Substitutions in an antibody Fv directed at a Bacteroidales sigma-70 subunit

The target was an RNA polymerase sigma-70 subunit from Bacteroidales, or possibly one domain of it, with this sequence: MDENFDFEQIFKAYYTQLYCFAKQMIIDEQECHDIVCEAYEDVWRNISTIRKETVKAYLYACVRNKSINRLRHRNTHRQYLEYCKKMTDPYAHNDELNERLERERLINEAVETMKPPIGDVLRACFIDGKKYAEIAQEMGISLSLVKKYMVKAMANIRENIQKRLKS

The site was mostly helical and mixed aromatic and aliphatic side chains with charged ones. The binder was an antibody Fv, which started as: VH: EVQLQESGPGLVKPSETLSLTCTVSGFSLTSYLVSWVRQPPGKGLEWLGVMFASGSAVYNSVFKSRLTISKDNSKNQVSLKLSSVTAADTAVYYCARSGLFRPVLDYWGQGTLVTVSS VL: DIVLTQSPDSLAVSLGERATINCRASESLYKFDVNFLHWFQQKPGQPPKLLIYRASKRASGIPDRFSGSGSRTDFTLTISSLQAEDVAVYYCHQDLPNPQTFGGGTKVEIK

The predicted pose of the binder on its target:
């Protein structure tokens, strides 16, 4: 009965991280929310076989798989789908710190190829972990314009991937 | 103010389908779970199933072949259908909420009595 | 399915005295360093009301005369000083594996 232990607070703390992880693949905010909720529901459905030591990794795997499946079902361009699979591949990273640093490096690299303010919106979302409404308020622009810039940012990433594969 | 309210016909004939609606307010069905629980008169509580925020459901295996739980997020409603009812299905039916991070039934509706009789 | 066995089935206690209700689970309810065992109070004509969650935590607005203890398979609800308003049926509940299950209930009356 330790007052410092709060089962709900531990799981609640993972929510934001999982949401930001989903946003690396899925642009729609409601869809990201739904994917993260589904991952938690999978935990509850399978709670008897999941261990405390592995539940965070289990949640990330659920979010990754559900995001990839959503992209596949909408006939997402295969090169973008492969990029998302590689960027989020848990086998490419043995350490959460190293994985985070590599993701930040890739995002920073992509931002350098984009015109402001598109790159600024991408950085604020993916590196700083800000919600679109926060970005809109801080940049003094509408929520719809933030969403439009994110669409452009993701399109630019897809196009750059296609160019790299051709060269 | 979190509220749940059950509604539906109080009388259902044997072999027909029992149909109930839980109307919720003060929270979103996209972020919370809703369970159905029943209580036969003078008896204990029996969990029927849960509607997840995602729209999937899990059923008590005793009722699985006869039970459907569905929801409409825009109407703030969770529905229960139990087919092929008998007198044994006479009970007070409750809907109850639980959170995504705390799956404890913290808010309950007032319940609605459904009587199965010819 | 996890069976929850409550004892006694009914209990008569004088005002101001201690009431003790037991719940035994057929399998351990301990996971993630918590117990998935909860206690509900149901007064006549009312829905169940959450009293204790995770074996020992009082829900919001519940008087401190209600306490829960126990772990894994053996749990206890204690009312330290019974009040007239505590006349009710008390249920234990588990939500670790589906299906969720309830104990058979313990009716508490004033002696």
């Amino acid at each position: 009965m330790d007052e410092n232990f709060d089962f709900e607070q531990i799981f609640k703390a993972y929510y934001t991280q999982l949401y930001c992880f989903a946003k690396q693949m899925i642009i729609d905010e409601q869809e990201c929310h739904d994917i993260v909720c589904e991952a938690y529901e999978d935990v509850w459905r399978n709670i008897s076989t999941i261990r405390k030591e592995t539940v965070k990794a289990y949640l990330y795997a659920c979010v990754r798989n559900k995001s990839i499946n959503r992209l596949r079902h909408r006939n997402t361009h295969r090169q973008y789908l492969e990029y998302c699979k590689k960027m989020t591949d848990p086998y490419a990273h043995n350490d959460e710190l190293n994985e985070r640093l590599e993701r930040e490096r890739l995002i920073n690299e992509a931002v350098e190829t984009m015109k402001p303010p598109i790159g600024d919106v991408l950085r604020a979302c993916f590196i700083d972990g800000k919600k679109y409404a926060e970005i809109a308020q801080e940049m003094g622009i509408s929520l719809s314009l933030v969403k439009k810039y994110m669409v452009k940012a993701m399109a630019n990433i897809r196009e750059n991937i296609q160019k790299r594969l051709k060269s | 103010e979190v509220q749940l309210q059950e509604s539906g016909p109080g009388l259902v004939k044997p072999s027909e389908t029992l149909s109930l609606t839980c109307t919720v307010s003060g929270f979103s069905l996209t972020s919370y779970l809703v369970s159905w629980v029943r209580q036969p008169p003078g008896k204990g509580l029996e969990w029927l199933g849960v509607m997840f925020a995602s729209g999937s459901a899990v059923y008590n295996s005793v009722f699985k072949s006869r039970l459907t739980i569905s929801k409409d997020n825009s109407k703030n409603q969770v529905s229960l259908k139990l087919s092929s009812v008998t007198a044994a299905d006479t009970a007070v039916y409750y809907c109850a909420r639980s959170g995504l991070f705390r799956p404890v039934l913290d808010y309950w509706g007032q319940g609605t009595l459904v009587t199965v009789s010819s | 399915d996890i069976v929850l066995t409550q004892s006694p089935d009914s209990l008569a206690v004088s005002l101001g005295e201690r009431a003790t209700i037991n719940c035994r689970a057929s399998e351990s309810l301990y996971k993630f360093d918590v117990n998935f065992l909860h206690w509900f109070q149901q007064k006549p004509g009312q829905p169940p009301k959450l009293l204790i969650y995770r074996a020992s935590k009082r829900a919001s607005g519940i008087p401190d005369r209600f306490s829960g203890s126990g772990s894994r398979t053996d749990f206890t609800l204690t009312i330290s000083s019974l009040q007239a308003e505590d006349v009710a049926v008390y249920y234990c509940h588990q939500d670790l594996p589906n299906p969720q299950t309830f104990g058979g209930g313990t009716k508490v009356e004033i002696k």

Binder residues carry the label HC (heavy chain) or LC (light chain) and are numbered sequentially along each chain, while unlabelled residues belong to the target. The HC loops lay against target Y40, E41, W44 and R45 and the helix from E8 to Y15. The LC loops covered target F7 and the stretch from I47 to V55. All structures and binding effects were predicted by computation, and none was measured experimentally.

Each round was compared with the working design, the best up to that point. Round 1 made HC S54->E, replacing a serine that touched target E38 and hydrogen-bonded to E41 through both backbone and side chain. The substitution was predicted to diminish binding sharply. The complex could not be modelled reliably, but a glutamate here would probably forfeit the hydroxyl's bond and be repelled by both target glutamates.

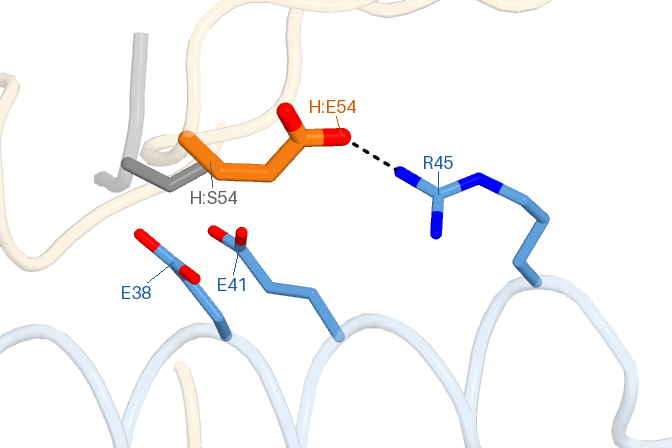
HC S54->E is shown with the old side chain in gray, the new one in orange, and target E38, E41 and R45 in blue. Throughout, dashed lines are the polar contacts of just the one model drawn; the discussion ignores those that don't recur across predictions.

Round 2 combined HC T30->L and HC A53->Y. The threonine had grazed target H33 and C37, and the alanine's backbone had bonded to E41. Together they were predicted to diminish binding. HC L30 formed a backbone hydrogen bond to H33, and HC Y53 bonded to D34 and lay against C37 and E38, but HC S54 lost contact with E38. The bulky tyrosine may have displaced its loop, although neither substitution was tested alone.

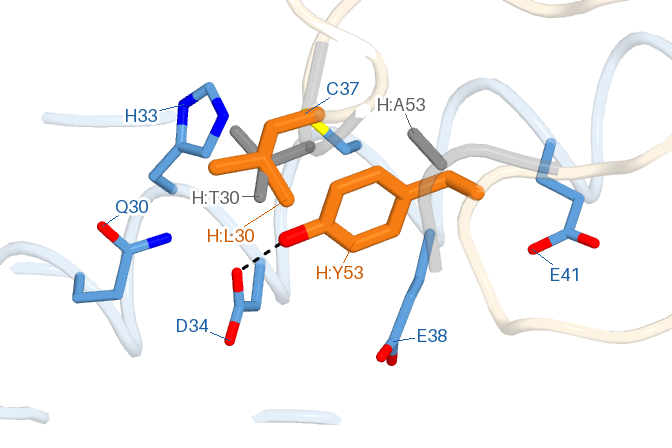
HC T30->L and HC A53->Y are shown with target H33, D34, C37, E38 and E41.

Round 3 introduced HC L33->Y, where the leucine had made no consistent target contact. This was predicted to boost binding and entered the working design. The tyrosine rested against target E41 and W44, suggesting that its longer, aromatic side chain bridged a gap that leucine could not.

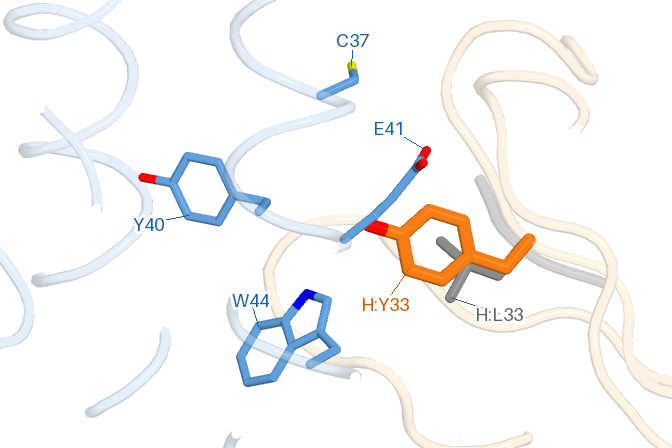
HC L33->Y is shown with target C37, Y40, E41 and W44.

Round 4 tested HC V58->L at a valine that leaned on target R45. Predicted binding was essentially unchanged, and valine was retained. The leucine only brushed R45, so its extra carbon apparently added no useful contact.

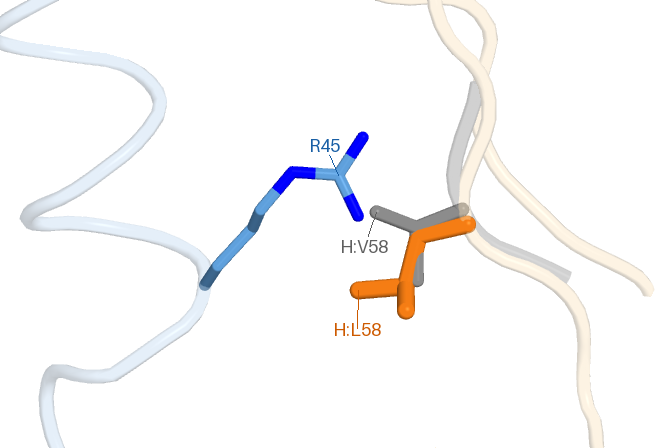
HC V58->L is shown beside target R45.

Round 5 paired LC F36->D with LC D95->F. The phenylalanine had touched target F7 and I47, whereas the aspartate had no regular partner. The pair was predicted to diminish binding. LC D36 fell out of contact, and although LC F95 and LC L96 reached W44 and HC P103 reached F7, the backbone bond from HC L100 to W44 disappeared. That loss, or the placing of a charge near a hydrophobic patch, may have outweighed the gains.

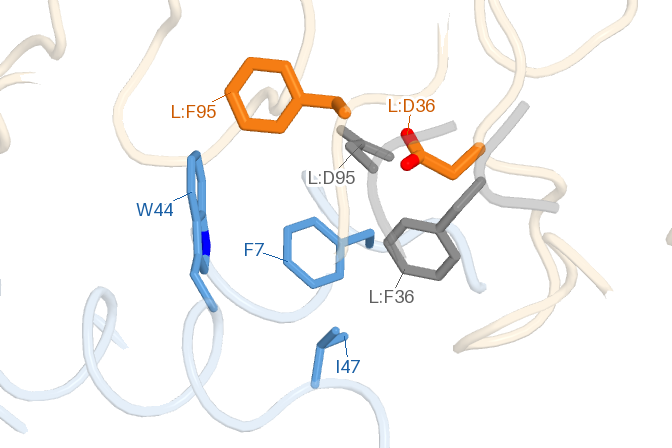
LC F36->D and LC D95->F are shown with target F7, W44 and I47.

Round 6 made LC F32->V, at a ring that sat among target F7, I47, I50, R51, K52 and V55. The change was predicted to diminish binding greatly. Valine kept the other contacts but missed I47 and V55, and LC F36 came away from F7. A short, branched side chain probably could not fill this hydrophobic recess.

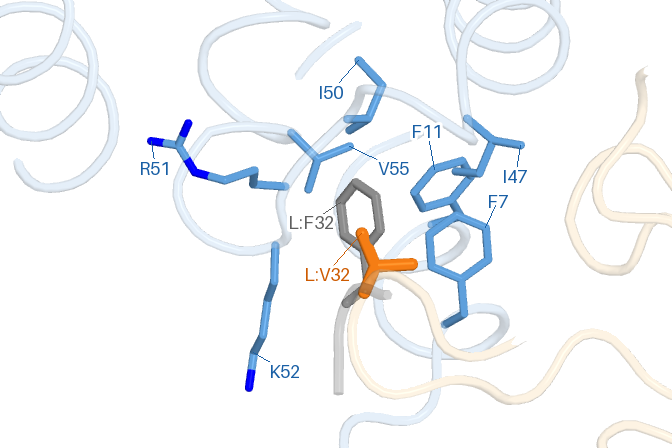
LC F32->V is shown with target F7, I47, I50, R51, K52 and V55.

Round 7 tested LC R54->V, replacing an arginine that lay against target F7. Binding was predicted to stay about level, and the substitution was not adopted. Valine made no lasting target contact, which implied that the arginine's contact with F7 contributed little.

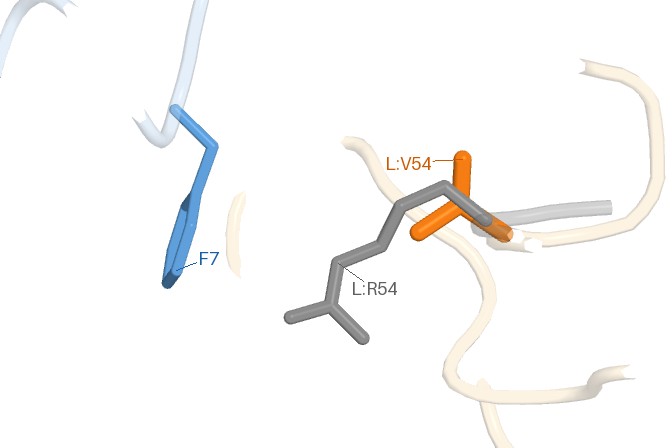
LC R54->V is shown beside target F7.

Round 8 combined HC Y33->H and LC F36->Y. The former residue had touched target E41 and W44, the latter F7 and I47. The combination was predicted to diminish binding severely. HC H33 kept only E41, LC Y36 shifted to W44, and HC L100 lost both its Y40 contact and its backbone bond to W44. New polar contacts elsewhere, including a salt bridge from LC R54 to E8, did not compensate. A disturbed fit around W44 was a plausible cause, and either substitution could have produced it.

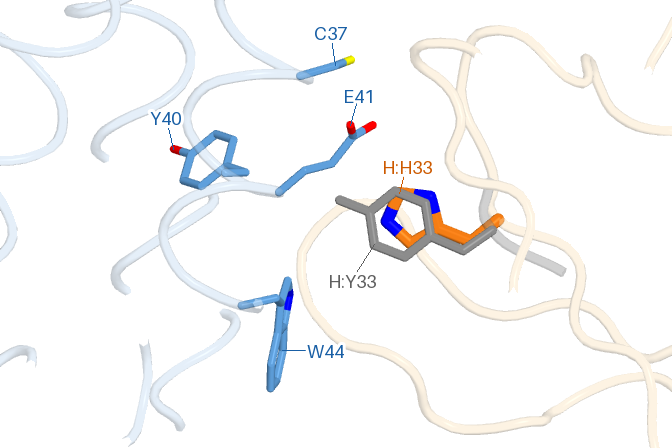
HC Y33->H is shown with target C37, Y40, E41 and W44.

Round 9 joined HC F52->H with HC F101->M. HC F52 had rested on target E41 and R45, and HC F101 among F11, K12, Y15 and Y40. These substitutions were predicted to diminish binding strongly. No dependable placement of the Fv emerged, so contacts could not explain the result. One or both phenyl rings probably supplied a fit that a polar histidine or flexible methionine could not match.

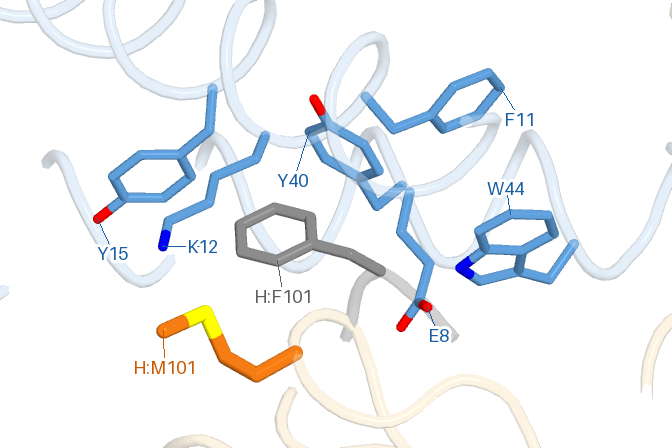
HC F101->M is laid onto the earlier design's pose, with target F11, K12, Y15 and Y40.

Round 10 introduced LC K31->N. The lysine had touched target S48 and hydrogen-bonded to the backbone of S48 and I50. The substitution was predicted to boost binding and was carried forward. Asparagine bonded to the backbone of I47 and I50, and its short amide may have matched this helix end with less flexibility to give up than lysine.

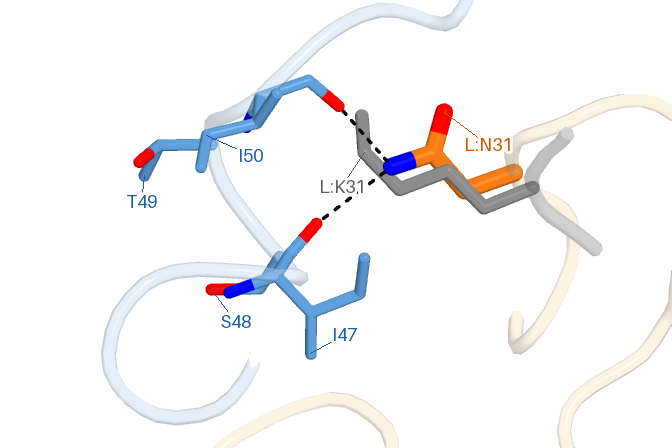
LC K31->N is shown with target I47, S48, T49 and I50.

Round 11 repeated HC V58->L in the updated working design, where valine still met target R45. It was predicted to leave binding much as it was, and valine stayed. Leucine again made only glancing contact with R45, suggesting some tolerance here.

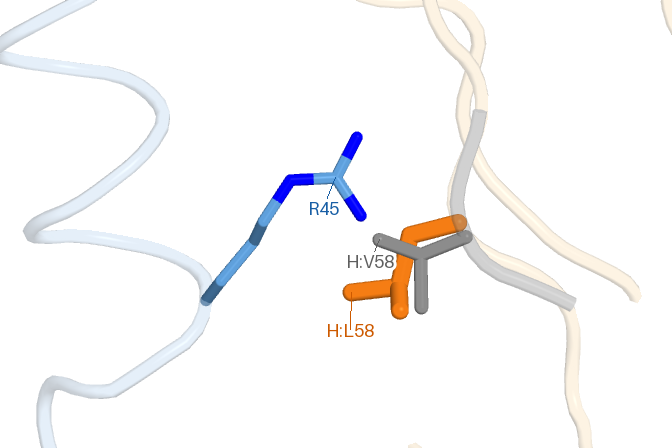
HC V58->L is shown with target R45.

Round 12 made LC K57->R, at a lysine without a persistent target partner. No appreciable change in binding was predicted, and lysine was kept. The arginine merely skimmed target F5, probably too peripheral a contact to matter.

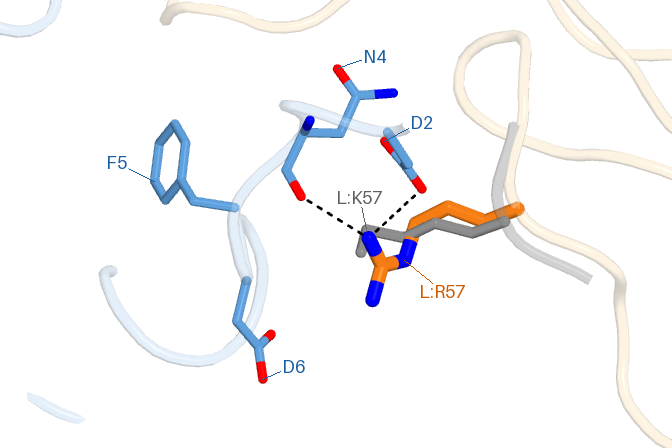
LC K57->R is shown with target D2, N4, F5 and D6.

Round 13 tested the reversion HC Y33->L. By then the tyrosine hydrogen-bonded to target W44 as well as touching it and E41. The reversion was predicted to diminish binding. Leucine again failed to engage the target, supporting the inference that this position needed tyrosine's reach.

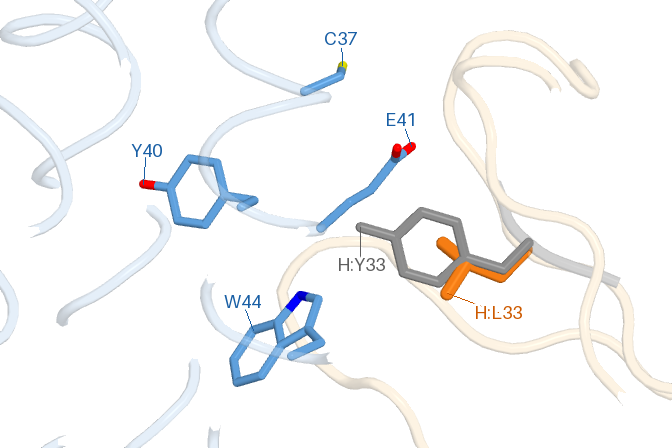
HC Y33->L is shown with target C37, Y40, E41 and W44.

Round 14 paired HC A53->V with LC R54->E. The alanine's backbone had bonded to target E41, while the arginine touched F7 and now formed a salt bridge with E8. The pair was predicted to boost binding, and both joined the working design. HC V53 kept the backbone bond and added contact with C37, and HC S56 gained a bond to E41. LC E54 only grazed F7 and had no salt bridge, and HC L100 lost contact with Y40. A modest hydrophobic addition beside C37 may have fitted where tyrosine had been too large, but the two substitutions' contributions were not separated.

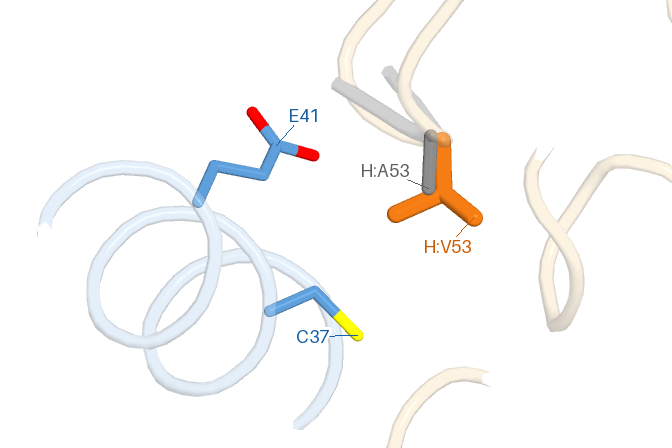
HC A53->V is shown with target C37 and E41.

Round 15 made LC N31->D, replacing the amide that bonded to the backbone of target I47 and I50. This was predicted to diminish binding drastically, and no trustworthy bound structure was obtained. Unlike lysine and asparagine, a charged aspartate side chain cannot donate hydrogen bonds, so it was probably repelled by the target's backbone carbonyls.

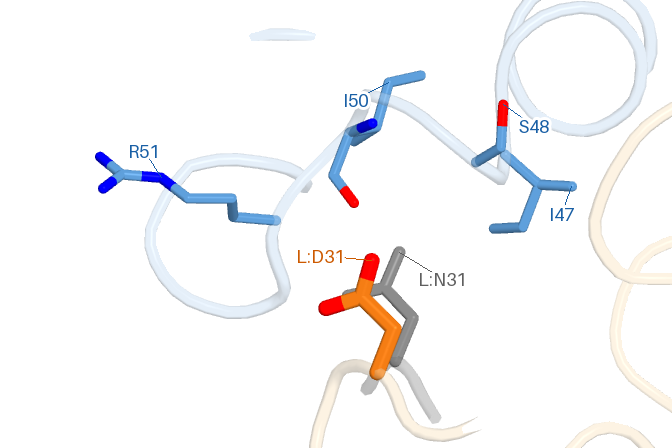
LC N31->D is laid onto the earlier design's pose, with target I47, S48, I50 and R51.

The best design overall came from round 14 and carried HC L33->Y, HC A53->V, LC K31->N and LC R54->E. Together these were predicted to boost binding greatly over the start, and the interface was modelled with confidence. Its sequence was: VH: EVQLQESGPGLVKPSETLSLTCTVSGFSLTSYYVSWVRQPPGKGLEWLGVMFVSGSAVYNSVFKSRLTISKDNSKNQVSLKLSSVTAADTAVYYCARSGLFRPVLDYWGQGTLVTVSS VL: DIVLTQSPDSLAVSLGERATINCRASESLYNFDVNFLHWFQQKPGQPPKLLIYEASKRASGIPDRFSGSGSRTDFTLTISSLQAEDVAVYYCHQDLPNPQTFGGGTKVEIK

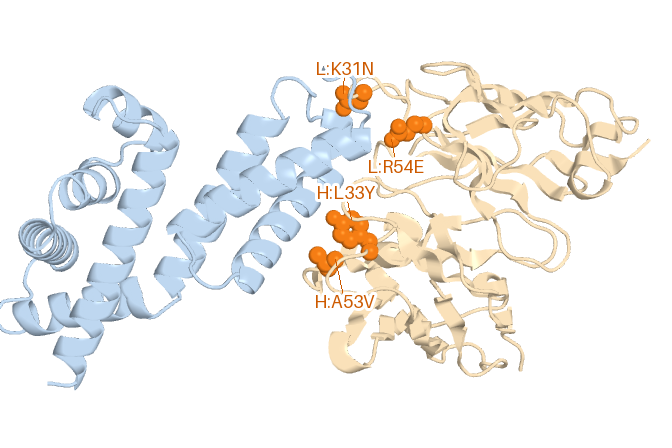
The final complex is shown with the target in pale blue, the binder in pale orange and side chains that differ from the start as orange spheres.

The predictions favored aromatic side chains on the target's hydrophobic surfaces. The clearest cases were tyrosine at HC 33 against target W44 and phenylalanine at LC 32 reaching I47 and V55. Paired substitutions gave less direct support to phenylalanines at HC 52, HC 101 and LC 36. Around these, the favored design had compact hydrogen-bond donors, with asparagine at LC 31 for the target backbone and serines at HC 54 and HC 56 for E41, and it preserved the backbone bond from HC L100 to W44. Valine at HC 53 was favored in company with glutamate at LC 54, while single changes at HC 58, LC 54 and LC 57 mattered little. The predictions argued against acidic residues at HC 54 or LC 31, against shrinking the central aromatics and, more tentatively, against a charge at LC 36 or a bulky ring at HC 53.